User: A tryptophan lies on a strand beside a helix at this site on the target, a GYD domain-containing protein from the Terrabacteria group. I want to follow a 79-residue minibinder against it.

Target sequence: MLRPIPSAREGGTEMPVYVTLIKWTDQGRKAAADLPARVAQVDQRIQQAGGKVLGNYLTMGRFDQVAVIEVPDDETAAKLAIVVAGRGNATTETLRAFTMEEMKKLI

Starting binder: MTPEEKQRLLQKFRMFRDHQVALPGSQIKTARQKLAAARKAGDKEGAAAYAAEVTTLKRKRRESKGVMNSLIKRVEAMQ

The predicted pose of the binder on its target:
Amino acid sequence: MLRPIPSAREGGTEMPVYVTLIKWTDQGRKAAADLPARVAQVDQRIQQAGGKVLGNYLTMGRFDQVAVIEVPDDETAAKLAIVVAGRGNATTETLRAFTMEEMKKLI
Amino acid sequence: MTPEEKQRLLQKFRMFRDHQVALPGSQIKTARQKLAAARKAGDKEGAAAYAAEVTTLKRKRRESKGVMNSLIKRVEAMQ
């Protein structure tokens, strides 16, 4: 049984971290005028789930962007990925990530 | 750098700039809602914290936009 790992953040509740690898499609680039609304929709879904965007990075290589987020569980992360993919503006790969403190409890 | 590579990089930087503007924009909207609720509840400490958060998010948005615009101009000038 895994014991909750104390967080450095206030509240003391451990929340899973996900790393989202994002590649924009040609459709997404052509629909740049709608980008603010798409970003806001995703952010609001994360906030409504009790989560948070921890980081957001422009990347070079096979992906265009990396977002690091917290959401309560794999189901929530999967629903976000389905929403993003279903619009056709980006493809994503989602990784469940573990902090070093979380890994201490697993090994 | 080929003209095609240059245009792809410009697209990437412009889309990322717009993302860096939109995300804090959404966060500011939420923080302002919380600020209003804190003021209505008489929560002076919460109101001060949310007001500070709005100020911080506005500054970060402005700075990120400026940095990305500068980078875009540098790429535009590349041979």

How do they meet?

Expert: The structures and binding effects here are all computed predictions, not laboratory measurements. The binder's first helix runs from the target's M60 and D64, past that tryptophan, W24, to a target helix carrying V39, D43, Q44 and Q47.

User: What does Q20->N do?

Expert: It is predicted to be beneficial, and becomes the baseline. Both amides hydrogen-bond to the target's N56, but asparagine is a carbon shorter. Binder Q11 and S26 gain hydrogen bonds involving backbone atoms, to the target's R29 and Q44 respectively, so the shorter link may seat the helix better.

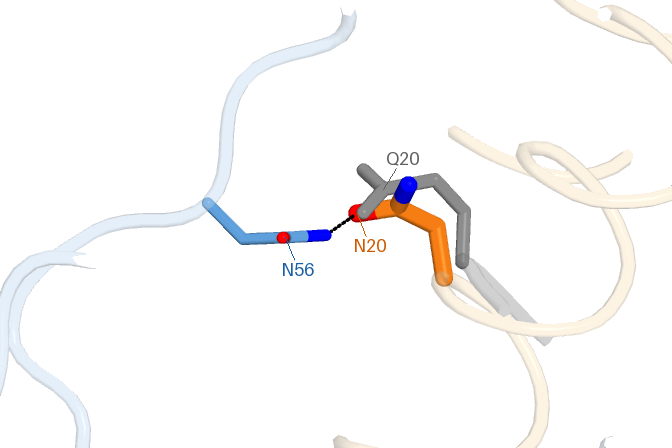
Q20->N beside the target's N56, with the old side chain gray, the new one orange and target residues blue. Here and below, any dashes link polar atoms that lie close in one sampled model; only those that persist from model to model count as bonds in the text.

User: And T2->S + H19->F + P24->Y?

Expert: This design is more likely to bind, by the model, and all three mutations carry forward. Binder 19 trades hydrogen bonds with the target's N56 and Q65 for packing against them, keeps V39 and adds L35, a greasy neighbor suited to phenylalanine. Positions 2 and 24 make no steady target contact, though removing a proline could regularize the helix. No single mutation can take the credit.

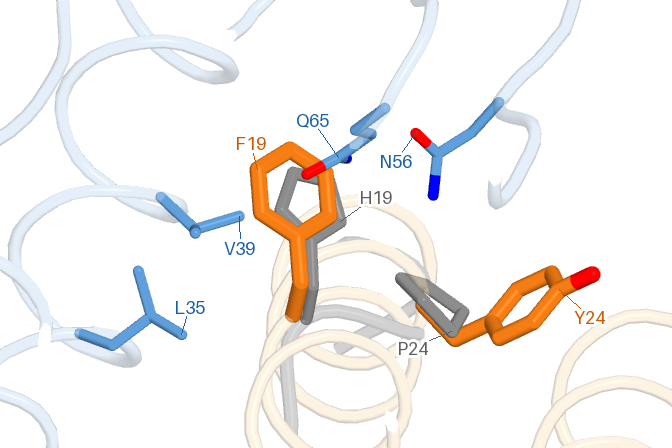
H19->F and P24->Y, with the target's L35, V39, N56 and Q65.

User: How about N20->Q + Q27->L + T30->N?

Expert: The calculation strongly disfavors it. Binder T30 hydrogen-bonds to the target's Q44 and Q47, whereas asparagine only grazes Q47. Position 27 is marginal either way, and Q20 still bonds to N56 but undoes the earlier gain. Losing the threonine's bonds plausibly adds to the cost.

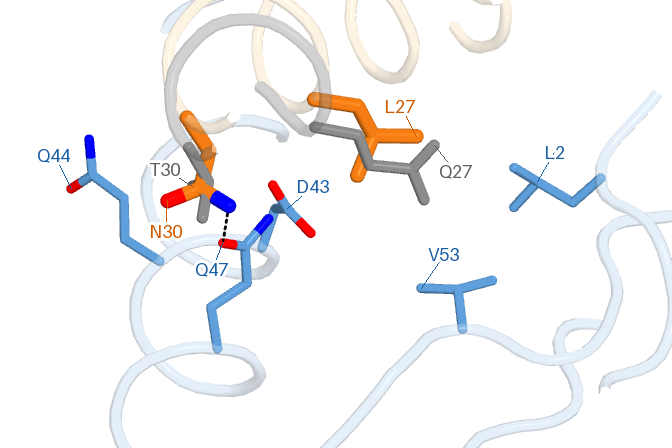
T30->N and Q27->L near the target's D43, Q44, Q47 and V53.

User: What about K12->L + F19->S + T30->V?

Expert: The combination is predicted to be deleterious. Binder K12 lies against the target's W24, L58 and D64, forming a salt bridge with D64 and a hydrogen bond to the T59 backbone. Leucine keeps only the packing on L58 and D64. Serine at 19 reaches just L35, and valine at 30 lacks the hydroxyl for bonding to Q44 and Q47. Any of these losses could contribute.

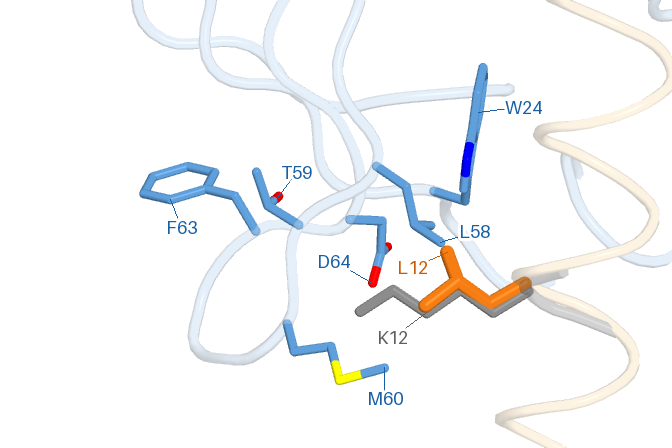
K12->L among the target's W24, L58, T59 and D64.

User: What happens with S26->A?

Expert: The design is far less likely to bind, by the model. Alanine still rests on the target's A40 and D43, but cannot make serine's side-chain hydrogen bonds to D43 and Q44. Binder T30 loses its bonds too, suggesting that one hydroxyl positions this whole polar stretch.

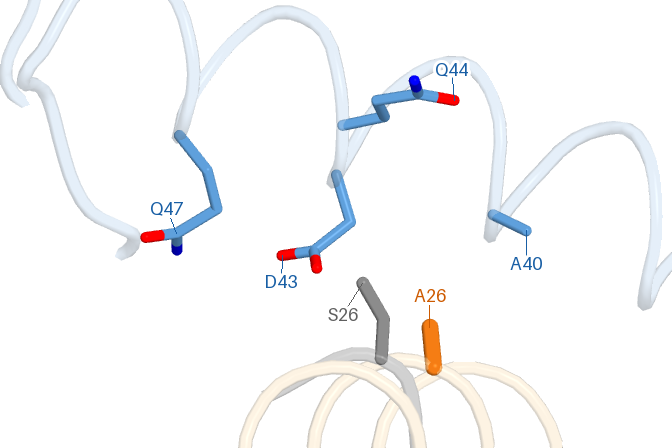
S26->A facing the target's A40, D43, Q44 and Q47.

User: And A22->F?

Expert: It is predicted to be strongly deleterious. The binder's alanine sits against the target's P36 and V39. Phenylalanine also reaches L35, but binder M15 loses L35 and Q11 loses its bond to the R29 backbone. The ring probably displaces the helix where a methyl group fits.

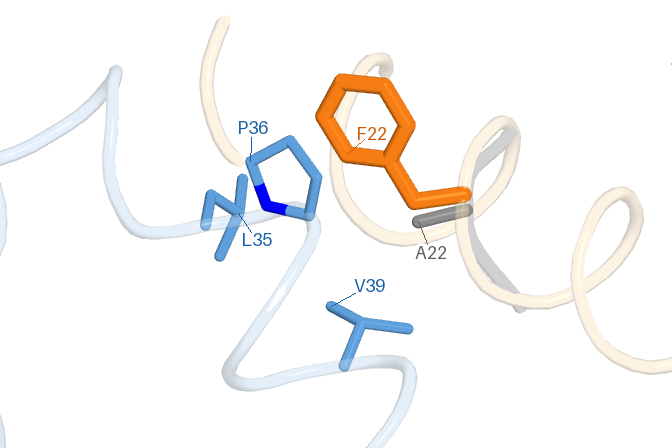
A22->F against the target's L35, P36 and V39.

User: How does K12->E + M15->V + F16->T fare?

Expert: It is heavily disfavored by the calculation, and with no reliable placement of the binder, its new contacts are unknown. In the baseline, binder M15 covers the target's W24, R29 and L35, while F16 covers N56, Y57, L58 and Q65. Shrinking both while reversing the charge near D64 could remove much of the fit.

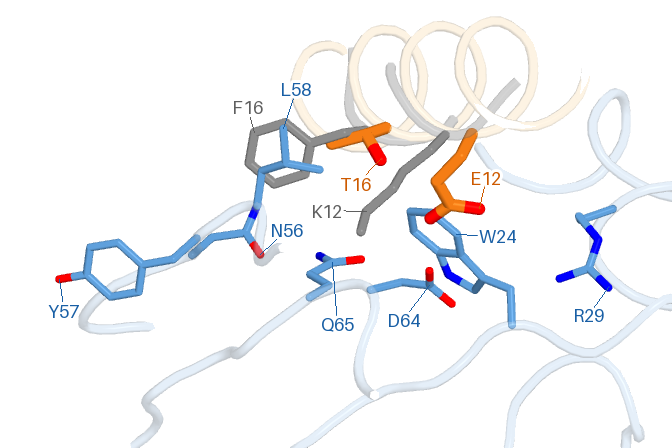
K12->E and F16->T laid onto the baseline's pose, near the target's W24, N56, Y57, L58 and D64.

User: What does K12->F do?

Expert: The model makes it much less likely to bind. The ring touches the target's W24, L58 and D64 as lysine does, but offers neither a charge for D64 nor a donor for the T59 backbone. Packing alone appears insufficient here.

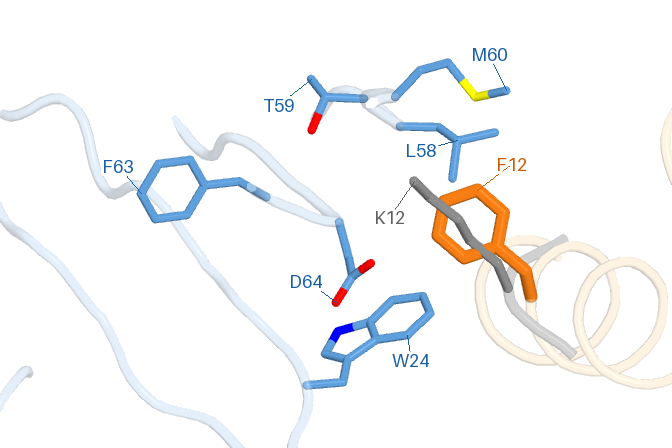
K12->F with the target's W24, L58, T59 and D64.

User: And F19->W?

Expert: The calculation disfavors it. Tryptophan meets the same target residues, L35, V39, N56 and Q65, while binder M15 loses L35. The larger ring may crowd its neighbor without reaching anything new.

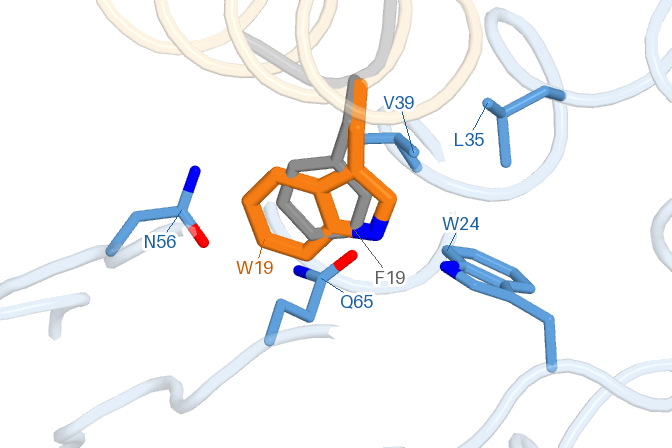
F19->W among the target's W24, L35, V39, N56 and Q65.

User: What about K12->V?

Expert: A large deleterious effect is predicted. Valine retains the target's W24 and L58 but reaches neither D64 nor T59, and binder F16 loses Q65. This again points to lysine's length and polar tip.

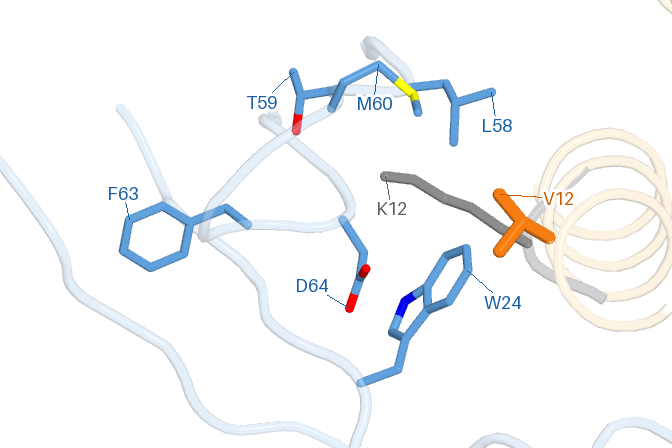
K12->V near the target's W24, L58, T59 and D64.

User: How about L9->T?

Expert: It is predicted to be neutral, so the baseline stays. The binder's leucine touches the target's M60, while threonine has no lasting partner. That edge contact seems dispensable.

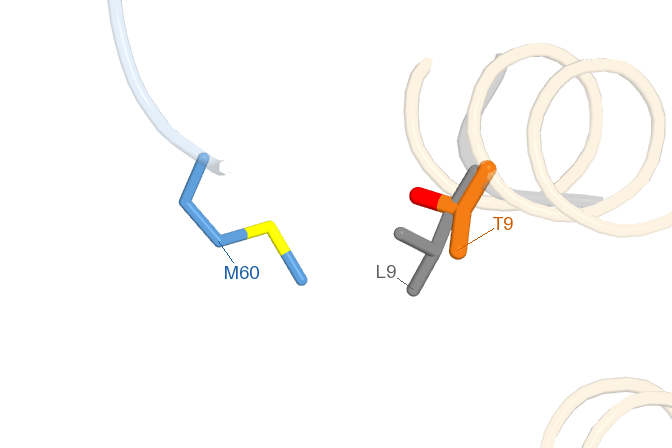
L9->T beside the target's M60.

User: And F19->Q?

Expert: The design is about as likely to bind, by the model, and is not adopted. Glutamine keeps the target's L35 and V39 and hydrogen-bonds to Q65, while binder L23 picks up N56. This partly polar pocket apparently accepts an amide in place of a ring.

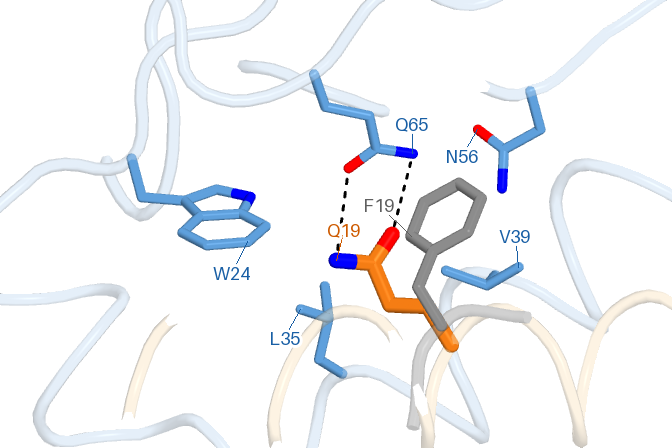
F19->Q with the target's L35, V39, N56 and Q65.

User: What does F19->M do?

Expert: The calculation neither favors nor disfavors it, so F19 remains. Methionine covers the target's L35, V39 and Q65, and binder L23 again takes up N56. A flexible chain of similar reach seems to suffice.

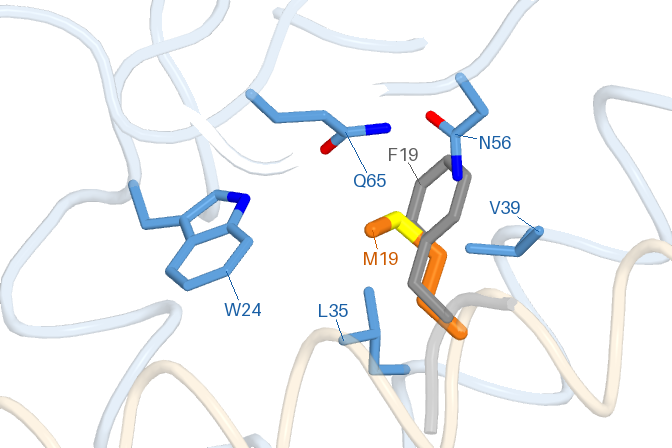
F19->M with the target's L35, V39, N56 and Q65.

User: What about E63->F in the binder?

Expert: It is favored by the calculation and joins the baseline. The position lies on the binder's second helix, with no steady target contact before or after, so the contacts do not explain the gain. Binder K12 even loses its salt bridge to the target's D64, though it keeps the bond to T59.

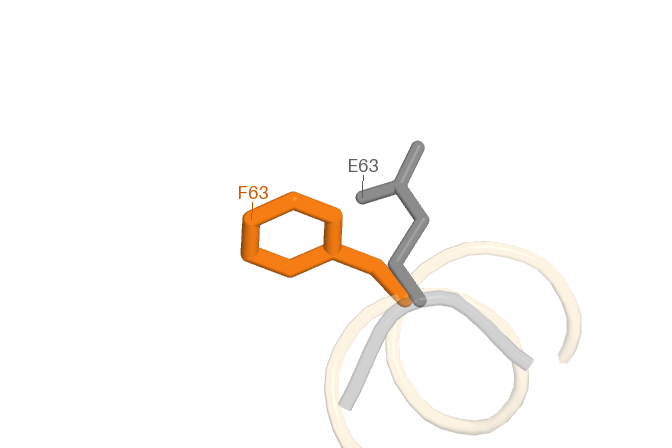
E63->F in the binder, with no target residue close enough to draw.

User: And K12->E by itself?

Expert: It is predicted to be strongly deleterious. Glutamate forms a salt bridge with the target's R29, but brings a negative charge near D64 and gives up the L58 packing and the T59 bond. Every replacement that can be placed loses that backbone bond, so it may matter more than a salt bridge.

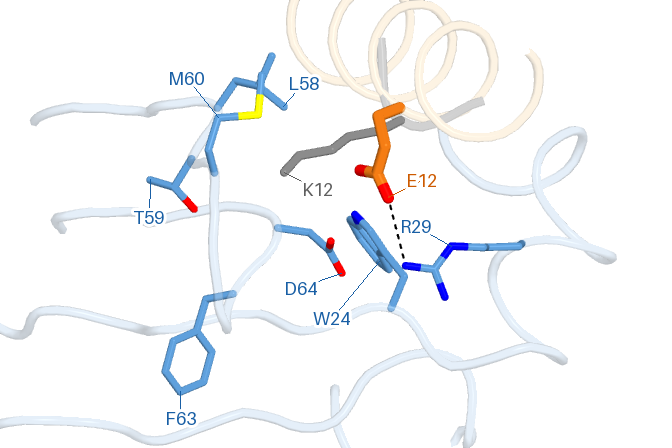
K12->E among the target's R29, L58, T59 and D64.

User: How does F19->M + S26->G + T30->P fare?

Expert: It is far less likely to bind, by the model. Binder M19 keeps most of the ring's contacts, but G26 has no steady partner and P30 merely brushes the target's Q47. Their hydrogen bonds to D43, Q44 and Q47 vanish, and both glycine and proline tend to destabilize helices. Since F19->M is neutral on the previous baseline, those two are the likelier causes.

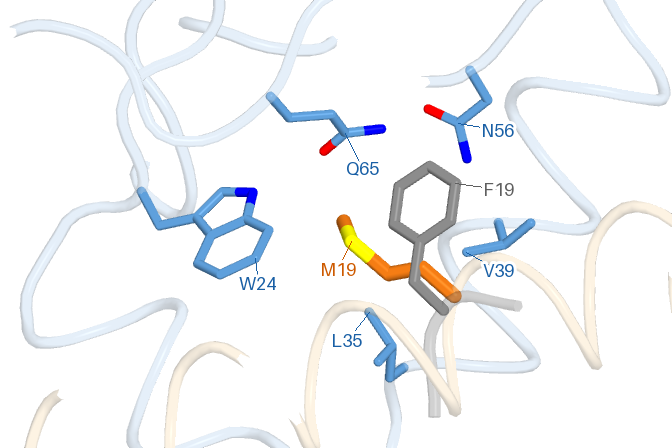
F19->M near the target's W24, L35, V39 and Q65.

User: And M15->L?

Expert: It is disfavored by the calculation. The binder's methionine spans the target's W24, R29, A32 and L35, whereas leucine holds only R29, and binder Q11 loses its bond to that residue's backbone. The branched chain probably lacks the reach, and a restored salt bridge from binder K12 to D64 does not compensate.

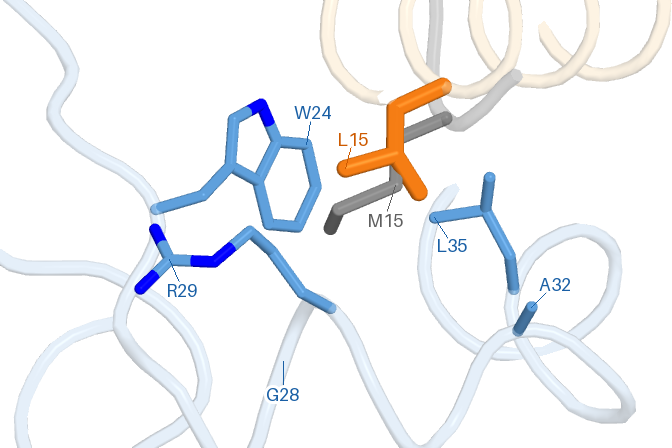
M15->L with the target's W24, R29, A32 and L35.

User: Which design comes out best, and what does this target want?

Expert: The best carries T2->S + H19->F + Q20->N + P24->Y + E63->F. It has a confidently modelled interface and is far more likely to bind than the start, by the model.

Final binder: MSPEEKQRLLQKFRMFRDFNVALYGSQIKTARQKLAAARKAGDKEGAAAYAAEVTTLKRKRRFSKGVMNSLIKRVEAMQ

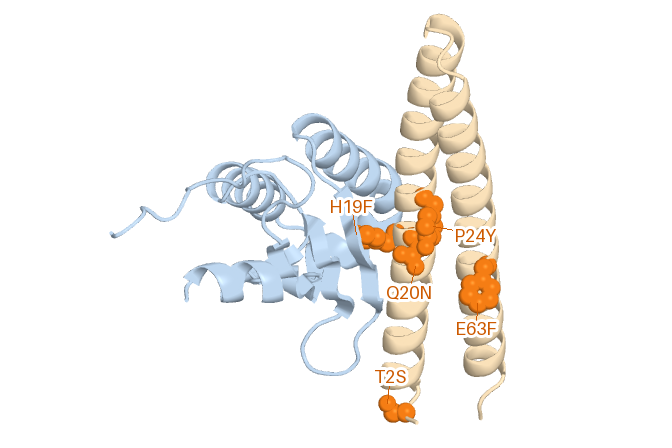
The final complex, target pale blue and binder pale orange, with side chains changed from the start as orange spheres.

The predictions favor a helix with polar anchors on either side of a largely nonpolar middle. On one side, binder K12 bonds to the target's T59 backbone near D64. On the other, the hydroxyls of binder S26 and T30 engage the target's D43, Q44 and Q47, with the evidence clearest for S26.

Between them, the binder does best with a long, flexible methionine at 15, a short asparagine at 20 for the target's N56, and a small alanine at 22. Binder F16 covers the strand around the target's L58, though it is never changed alone. Binder position 19 takes phenylalanine, methionine or glutamine about equally. The calculation argues against nonpolar or acidic residues at 12, leucine at 15, tryptophan at 19, bulk at 22, and stripping the hydroxyls from 26 and 30.